Target, the molybdopterin synthase sulfur carrier subunit from Alphaproteobacteria: MKIKLEFFGPVRDRIGDYPATLTLDACPQTLDALVATLAGQLENGGVLLDPHLRIAINDQLVTRQQTLTLGEGAHIAVLSPFSGG

Starting design, a 93-residue minibinder: SNAEAAEVEALLAELEALKQRMEARPSEETEEKYLKALLQAFRIIVKMEEELKAAGGLPGGPAGRQIARLSKRLEKYFIAFITFVPIIERMAQ

The predicted pose of the binder on its target:
């Protein structure tokens, strides 16, 4: 399935170049599975393993216990916290 | 563009009001509105940066400095948002 990616905050610089649209290799059902999938498919994906990241799907914040229902063309926004700034 | 900058200014004003509401009475409704406004402002700033680059404008020029000032103000609201998330998550449990 194809999804759209956005990065905001310090992670935007750290991820470097990334495809605005990504075809996921799996259909992740949890936040942890989604993060692992993205980390494995992006060149600098290791930066996504920061547990302080927040993820929004279609402008709604996702919690760790939430079962994901990703649809074709879902908009995934990754927001990194700023620590002191 | 000046229209985009004005739109970001309006969103920053909305974010200030939402920040004050969240500080007074944390709620999922206010958090959702805050996140939507925050993301909308970020998207406009990214668009302004792309438009400046496409036009051959310099980051240090007047347009670039305007974008930087707006981005720095927006970061304040993103930092504040991050402090609210654990509070709201705890309330939802």
């Amino acid at each position: 399935m194809k999804i759209k990616l956005e990065f905001f905050g310090p992670v935007r610089d750290r991820i470097g170049d990334y495809p605005a649209t990504l075809t996921l290799d799996a259909c992740p059902q949890t936040l942890d599975a989604l993060v692992a999938t993205l980390a494995g498919q992006l060149e600098n994906g290791g930066v996504l393993l920061d547990p302080h990241l927040r993820i929004a799907i279609n402008d709604q914040l996702v919690t760790r216990q939430q079962t994901l229902t990703l649809g074709e063309g879902a908009h995934i926004a990754v927001l990194s916290p700023f620590s002191g700034g | 563009s000046n229209a985009e900058a004005a739109e970001v200014e309006a969103l920053l004003a909305e974010l200030e009001a939402l920040k004050q509401r969240m500080e007074a009475r944390p709620s999922e409704e206010t958090e959702e509105k805050y996140l939507k406004a925050l993301l909308q402002a970020f998207r406009i700033i990214v668009k302004m940066e792309e438009e400046l680059k496409a036009a051959g404008g310099l980051p240090g020029g007047p347009a670039g400095r305007q974008i930087a000032r707006l981005s720095k103000r927006l970061e304040k609201y993103f930092i504040a948002f991050i402090t609210f998330v654990p509070i709201i998550e705890r309330m939802a449990q």

The site on the target combines nonpolar strand residues, Phe8 and Leu79, with the loop residues Leu61, Pro81 and Phe82 and the charged side chains of Glu6, Arg12, Arg54 and Asp59. The binder meets it with helices 2 and 3. All structures and outcomes here come from computed predictions rather than measurements.

## Mutant 1: L39G

Would L39G, in the binder's helix 2, disrupt binding to the target?

Result: Yes, predicted binding is far weaker than in the starting design. Leu39 rests against the target's Phe8, Asp59 and Leu79, and with glycine the binder cannot be placed reliably. Removing the side chain probably leaves a hydrophobic gap and may loosen the helix.

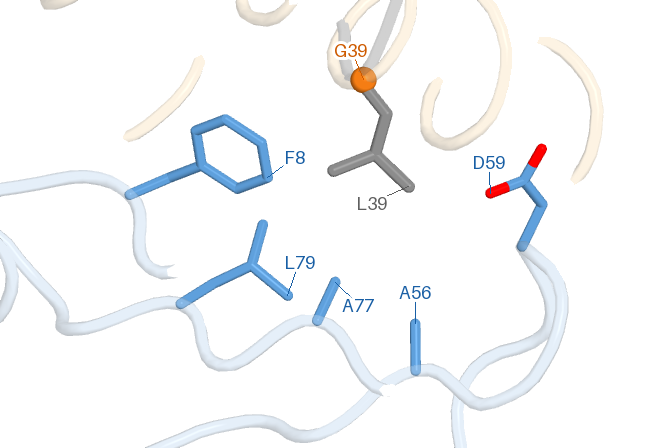
L39G overlaid on the earlier pose, with the old side chain in gray, the new residue in orange, and target Phe8, Asp59 and Leu79 in blue. Only one of the repeated predictions is pictured each time, with dashes for its possible hydrogen bonds; only those that persist from model to model count as bonds in the text.

## Mutant 2: E75K

Is E75K, in helix 3, an improvement over the starting design?

Result: No, it is predicted to be on par. Glutamate and lysine both lie against the target's Phe82, which suggests that charge matters little to this contact.

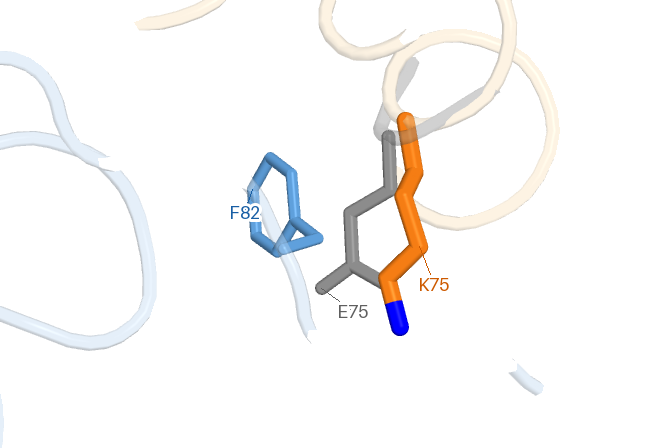
E75K beside target Phe82.

## Mutant 3: E75M

In which direction does E75M shift affinity?

Result: Neither; predicted affinity is about the same. Methionine contacts the target's Pro81 instead of Phe82, the binder shifts, and its Phe78 loses touch with target Ser80. The rearrangement brings no net benefit, so the starting design stays.

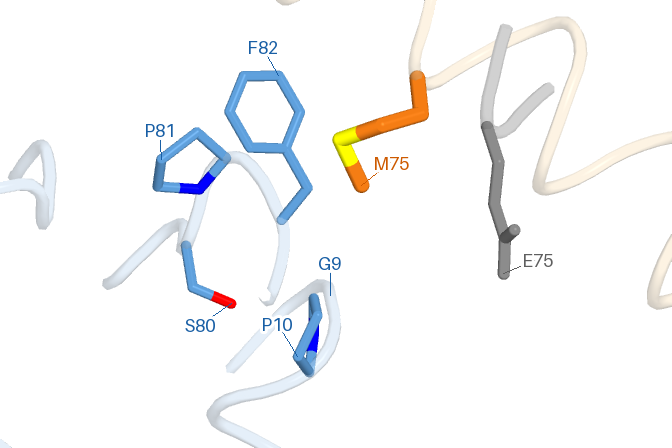
E75M with target Ser80, Pro81 and Phe82.

## Mutant 4: F78N

Is F78N, in helix 3, tolerated without loss of affinity?

Result: Yes, and predicted affinity even improves. Phe78 lies along the target from Leu79 to Phe82. Asparagine keeps the Pro81 contact and forms a hydrogen bond to the backbone of target Ser80, while binder Glu75 parts from target Phe82. Pairing an amide with exposed backbone seems to be worth more than the lost packing. F78N is carried forward.

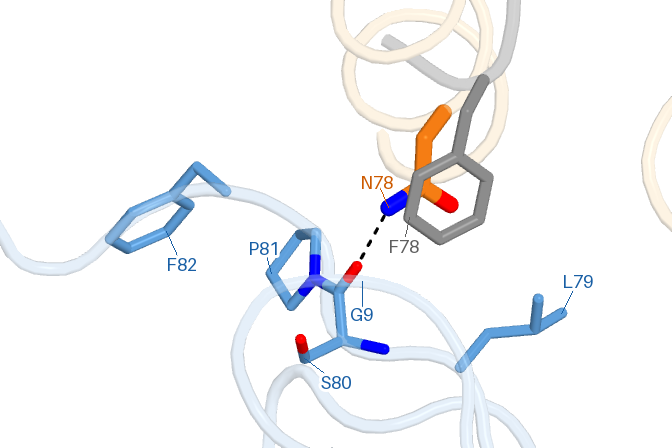
F78N with target Leu79, Ser80, Pro81 and Phe82.

## Mutant 5: F42R

Would F42R, in helix 2, disrupt binding?

Result: Yes, modelled binding is severely disrupted. In the best design so far, Phe42 covers the target's Phe8, Gly9 and Leu79, whereas the arginine mutant has no dependable binding arrangement. Burying a charge on this nonpolar patch is probably costly.

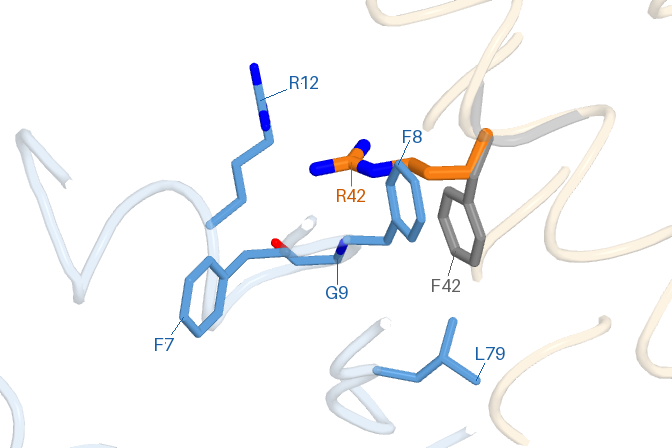
F42R overlaid on the earlier pose, with target Phe8, Gly9 and Leu79.

## Mutant 6: R43M

Is R43M, in helix 2, an improvement over the best design so far?

Result: No, it is predicted to be a large step backward. Arg43 leans on the target's Phe8 and forms salt bridges with its Glu6 and Asp59. With methionine, the binder's placement becomes uncertain, likely because a neutral chain cannot pair with either acid.

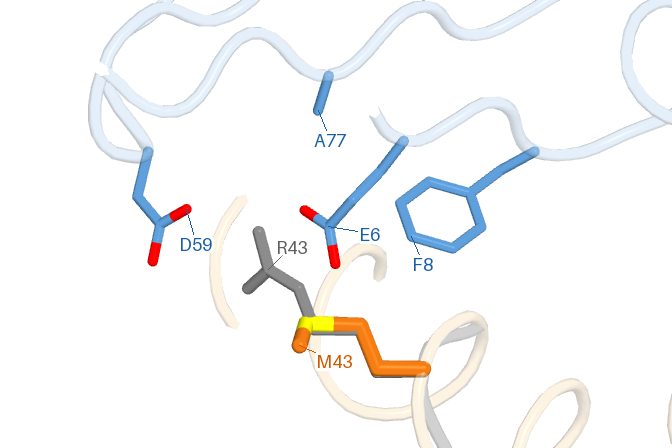
R43M overlaid on the earlier pose, with target Glu6, Phe8 and Asp59.

## Mutant 7: I82F

Which way does I82F, in the binder's helix 3, move affinity?

Result: Upward; predicted affinity rises sharply. Isoleucine touches the target's Arg54 and Pro81, and phenylalanine reaches Leu79 and Ser80 as well. The broader ring appears to fill this space more completely. Elsewhere, binder Lys36 gains contact with target Asp59, and binder Glu75 with target Phe82. I82F is kept alongside F78N.

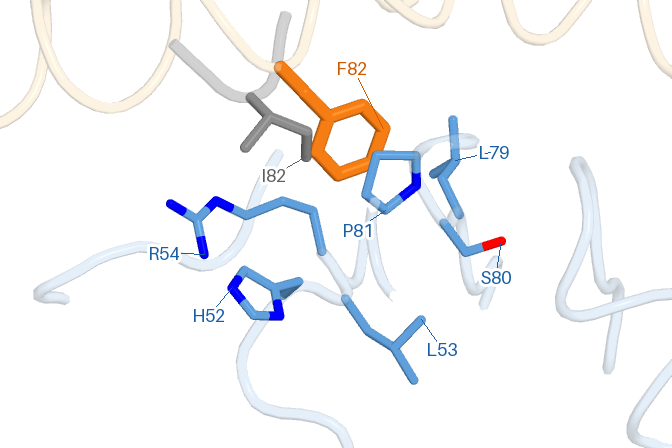
I82F with target Arg54, Leu79, Ser80 and Pro81.

## Mutant 8: E89G

Is E89G, late in helix 3, tolerated without loss of affinity?

Result: No, much of the predicted affinity is lost. Glu89 forms a salt bridge with the target's Arg54, while glycine makes no lasting contact, and binder Val85 comes away from target Leu61. Both the missing charge pair and a more flexible helix may contribute.

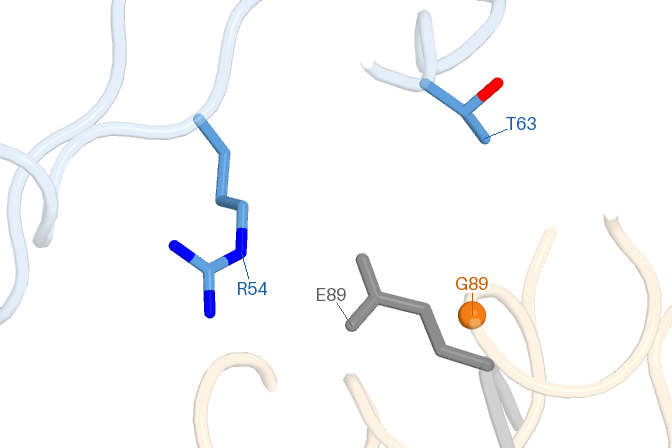
E89G with target Arg54 and Thr63.

## Mutant 9: E75W

Would E75W disrupt binding to the target?

Result: Yes, predicted binding weakens. Glu75 touches only the target's Phe82, and tryptophan adds Pro10, Pro81 and Ser83. However, binder Ile79 loses its own contact with target Phe82, so the bulky ring may gain surface at the expense of its neighbor's fit.

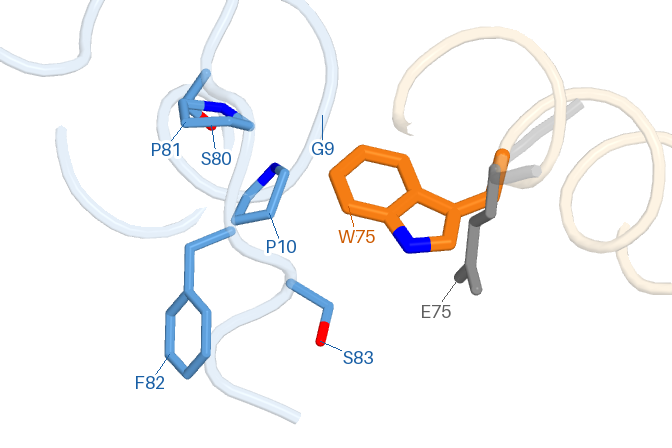
E75W with target Pro10, Pro81, Phe82 and Ser83.

## Mutant 10: A92R

Does A92R, at the end of helix 3, improve on the best design so far?

Result: Yes, it is a predicted improvement. Ala92 has no consistent contact with the target, and arginine only grazes target Thr63, which hardly explains the gain. A salt bridge also appears between binder Glu50 and target Arg12, though its link to the substitution is unclear. A92R joins F78N and I82F.

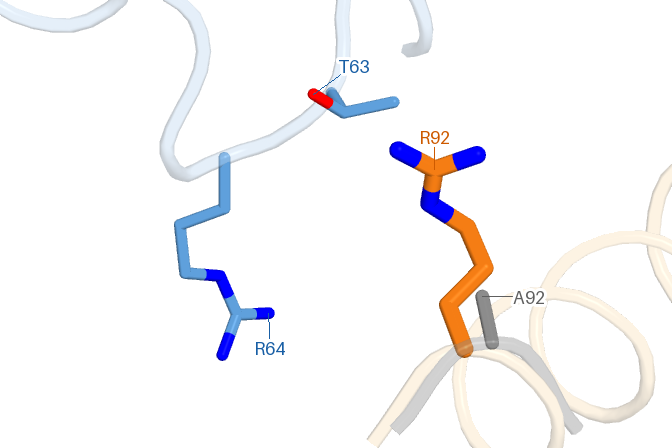
A92R with target Thr63 and Arg64.

## Mutant 11: N78V

In which direction does N78V shift affinity?

Result: Downward; predicted affinity drops steeply. In the best design so far, Asn78 hydrogen-bonds to the backbone of target Ser80 and Phe82 and nestles against Pro81 and Phe82. Valine cannot form those bonds and retains only the packing with Phe82. Binder Phe42, Val46 and Glu50 lose contacts too. Since asparagine also outperforms phenylalanine here, backbone hydrogen bonding is its likely advantage.

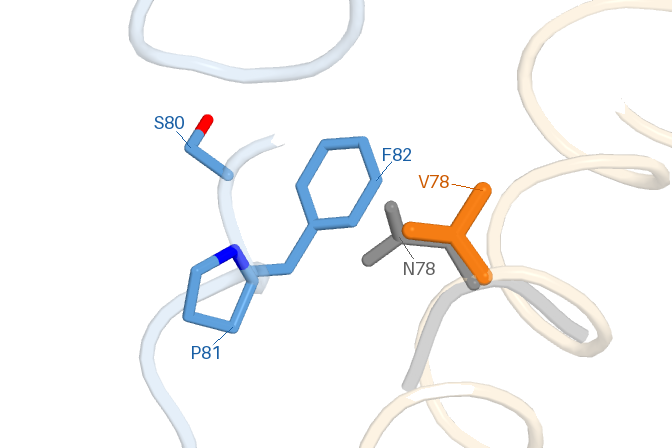
N78V with target Ser80, Pro81 and Phe82.

## Mutant 12: V46W

Can helix 2 accept V46W without loss of affinity?

Result: No, computed affinity falls. Tryptophan meets the same target residues as valine, Phe8 and Arg12. Binder Arg92 settles against target Thr63, but the salt bridge from binder Glu50 to target Arg12 is lost. The larger ring finds no new partner and may crowd this spot.

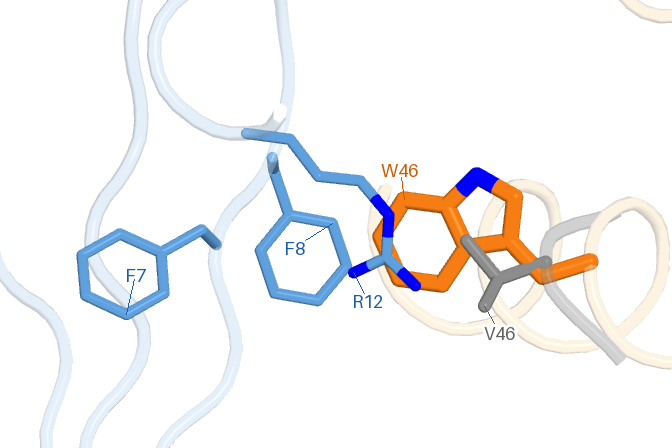
V46W with target Phe7, Phe8 and Arg12.

## Mutant 13: F42Y

Would F42Y disrupt binding?

Result: No, predicted binding looks undisturbed. Phe42 now contacts the target's Phe8 and Phe82, and tyrosine keeps Phe8, so a ring of similar size seems sufficient. Binder Glu50 again loses its bridge to target Arg12, this time without evident cost, which suggests that the bridge is dispensable. Phe42 stays.

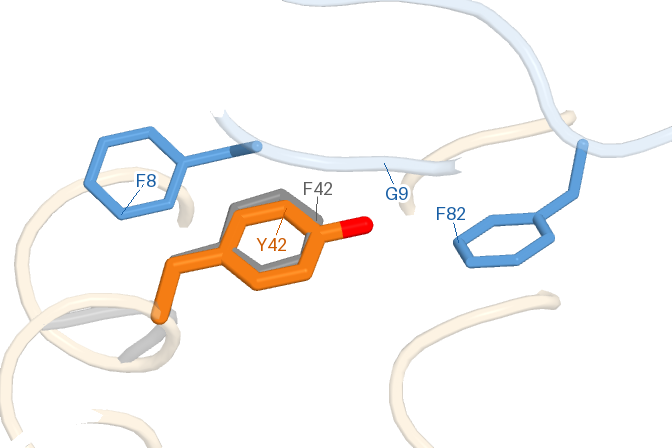
F42Y with target Phe8, Gly9 and Phe82.

## Mutant 14: E75R

Is E75R an improvement over the best design so far?

Result: No, the two are predicted to be about level. Arginine lies against target Phe82 as glutamate does, and binder Glu50 lets go of target Arg12. As with lysine, reversing the charge seems unimportant, and Glu75 is retained.

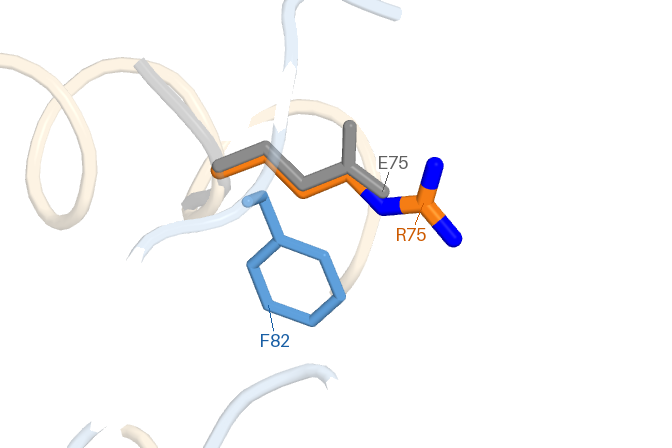
E75R beside target Phe82.

## Mutant 15: L35H

Which way does L35H, in helix 2, move affinity?

Result: Downward; affinity is expected to drop. Leu35 fits against the target's Gln60, Leu61 and Leu79. Histidine keeps Leu61 and adds a hydrogen bond to the backbone of target Asp59. Binder Phe42 and Phe81 pick up target Leu79, while binder Val85 loses target Leu61. The new bond apparently does not make up for leucine's nonpolar fit.

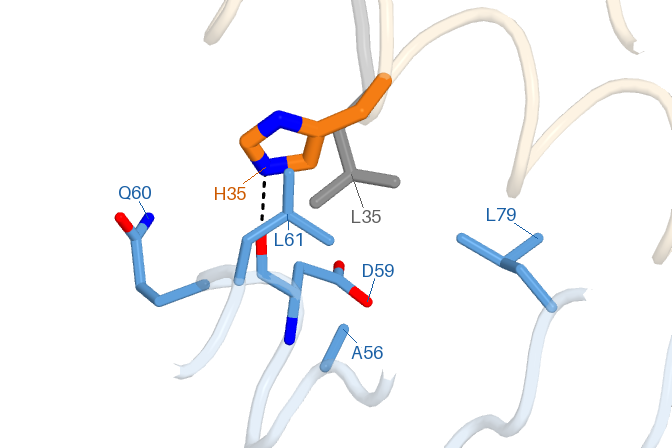
L35H with target Asp59, Gln60, Leu61 and Leu79.

## Mutant 16: F42W

Is F42W tolerated without loss of affinity?

Result: No, predicted affinity declines. Like tyrosine, tryptophan holds on to target Phe8 and gives up Phe82. Here, though, binder Asn78 also loses its contact with target Pro81 and its hydrogen bond to the target's Phe82 backbone. The bigger ring may nudge helix 3 away from that loop.

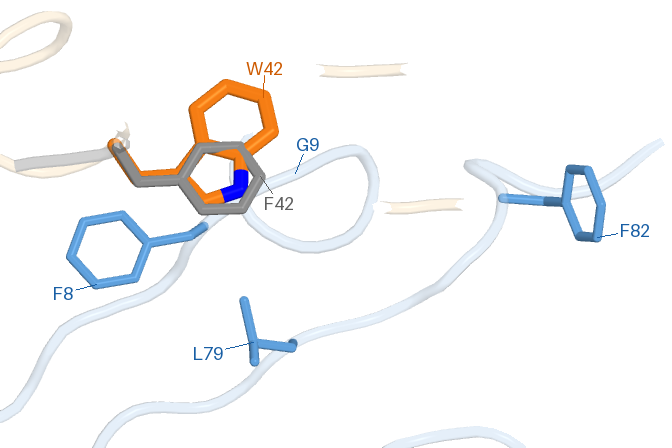
F42W with target Phe8, Leu79 and Phe82.

## Mutant 17: R43K

Would R43K disrupt binding to the target?

Result: Yes, modelled binding is far weaker. Lysine preserves arginine's packing against target Glu6 and Phe8 and its salt bridge to Asp59, but not the bridge to Glu6. Binder Asn78 loses the same contacts as in F42W, and binder Glu50 loses its salt bridge. Positive charge alone seems insufficient, probably because it takes arginine's broad guanidinium group to span both acids.

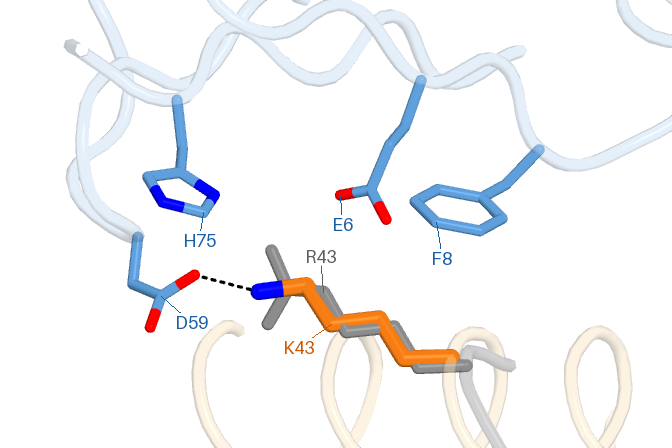
R43K with target Glu6, Phe8 and Asp59.

## The best design

The best design overall carries F78N, I82F and A92R, and is predicted to bind far better than the starting design.

Its sequence: SNAEAAEVEALLAELEALKQRMEARPSEETEEKYLKALLQAFRIIVKMEEELKAAGGLPGGPAGRQIARLSKRLEKYNIAFFTFVPIIERMRQ

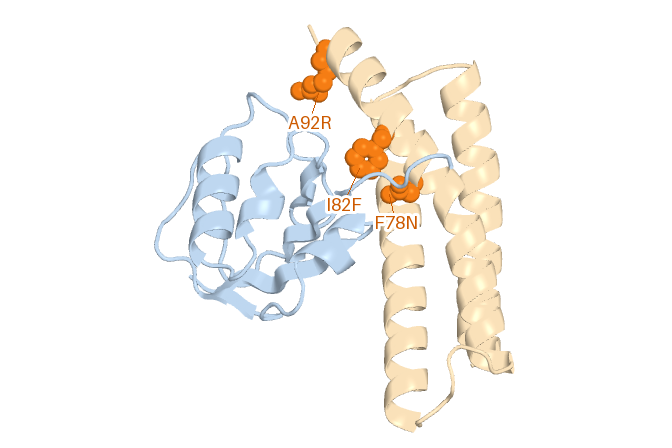
The whole final complex, with the target in pale blue, the binder in pale orange, and the side chains that differ from the start as orange spheres.

## What does this target want from a binder?

On helix 2, the predictions favor nonpolar cover for the target's Phe8, Leu61 and Leu79: leucines at binder positions 35 and 39, phenylalanine or tyrosine at 42, and a compact valine at 46. Beside these they favor Arg43, which pairs with both Glu6 and Asp59 of the target and which neither lysine nor methionine can replace.

On helix 3, they favor Asn78 to hydrogen-bond with the target's backbone, phenylalanine at binder position 82 to fill the space by target Arg54 and Pro81, and Glu89 to pair with that same arginine. Arg92 also helps, for unclear reasons. Binder position 75 is permissive, accepting glutamate, lysine, methionine or arginine.

The predictions argue against glycine at binder positions 39 and 89, histidine at 35, arginine at 42, and valine or phenylalanine at 78. They also disfavor tryptophan at 42, 46 and 75, where added bulk comes with lost contacts elsewhere in the interface.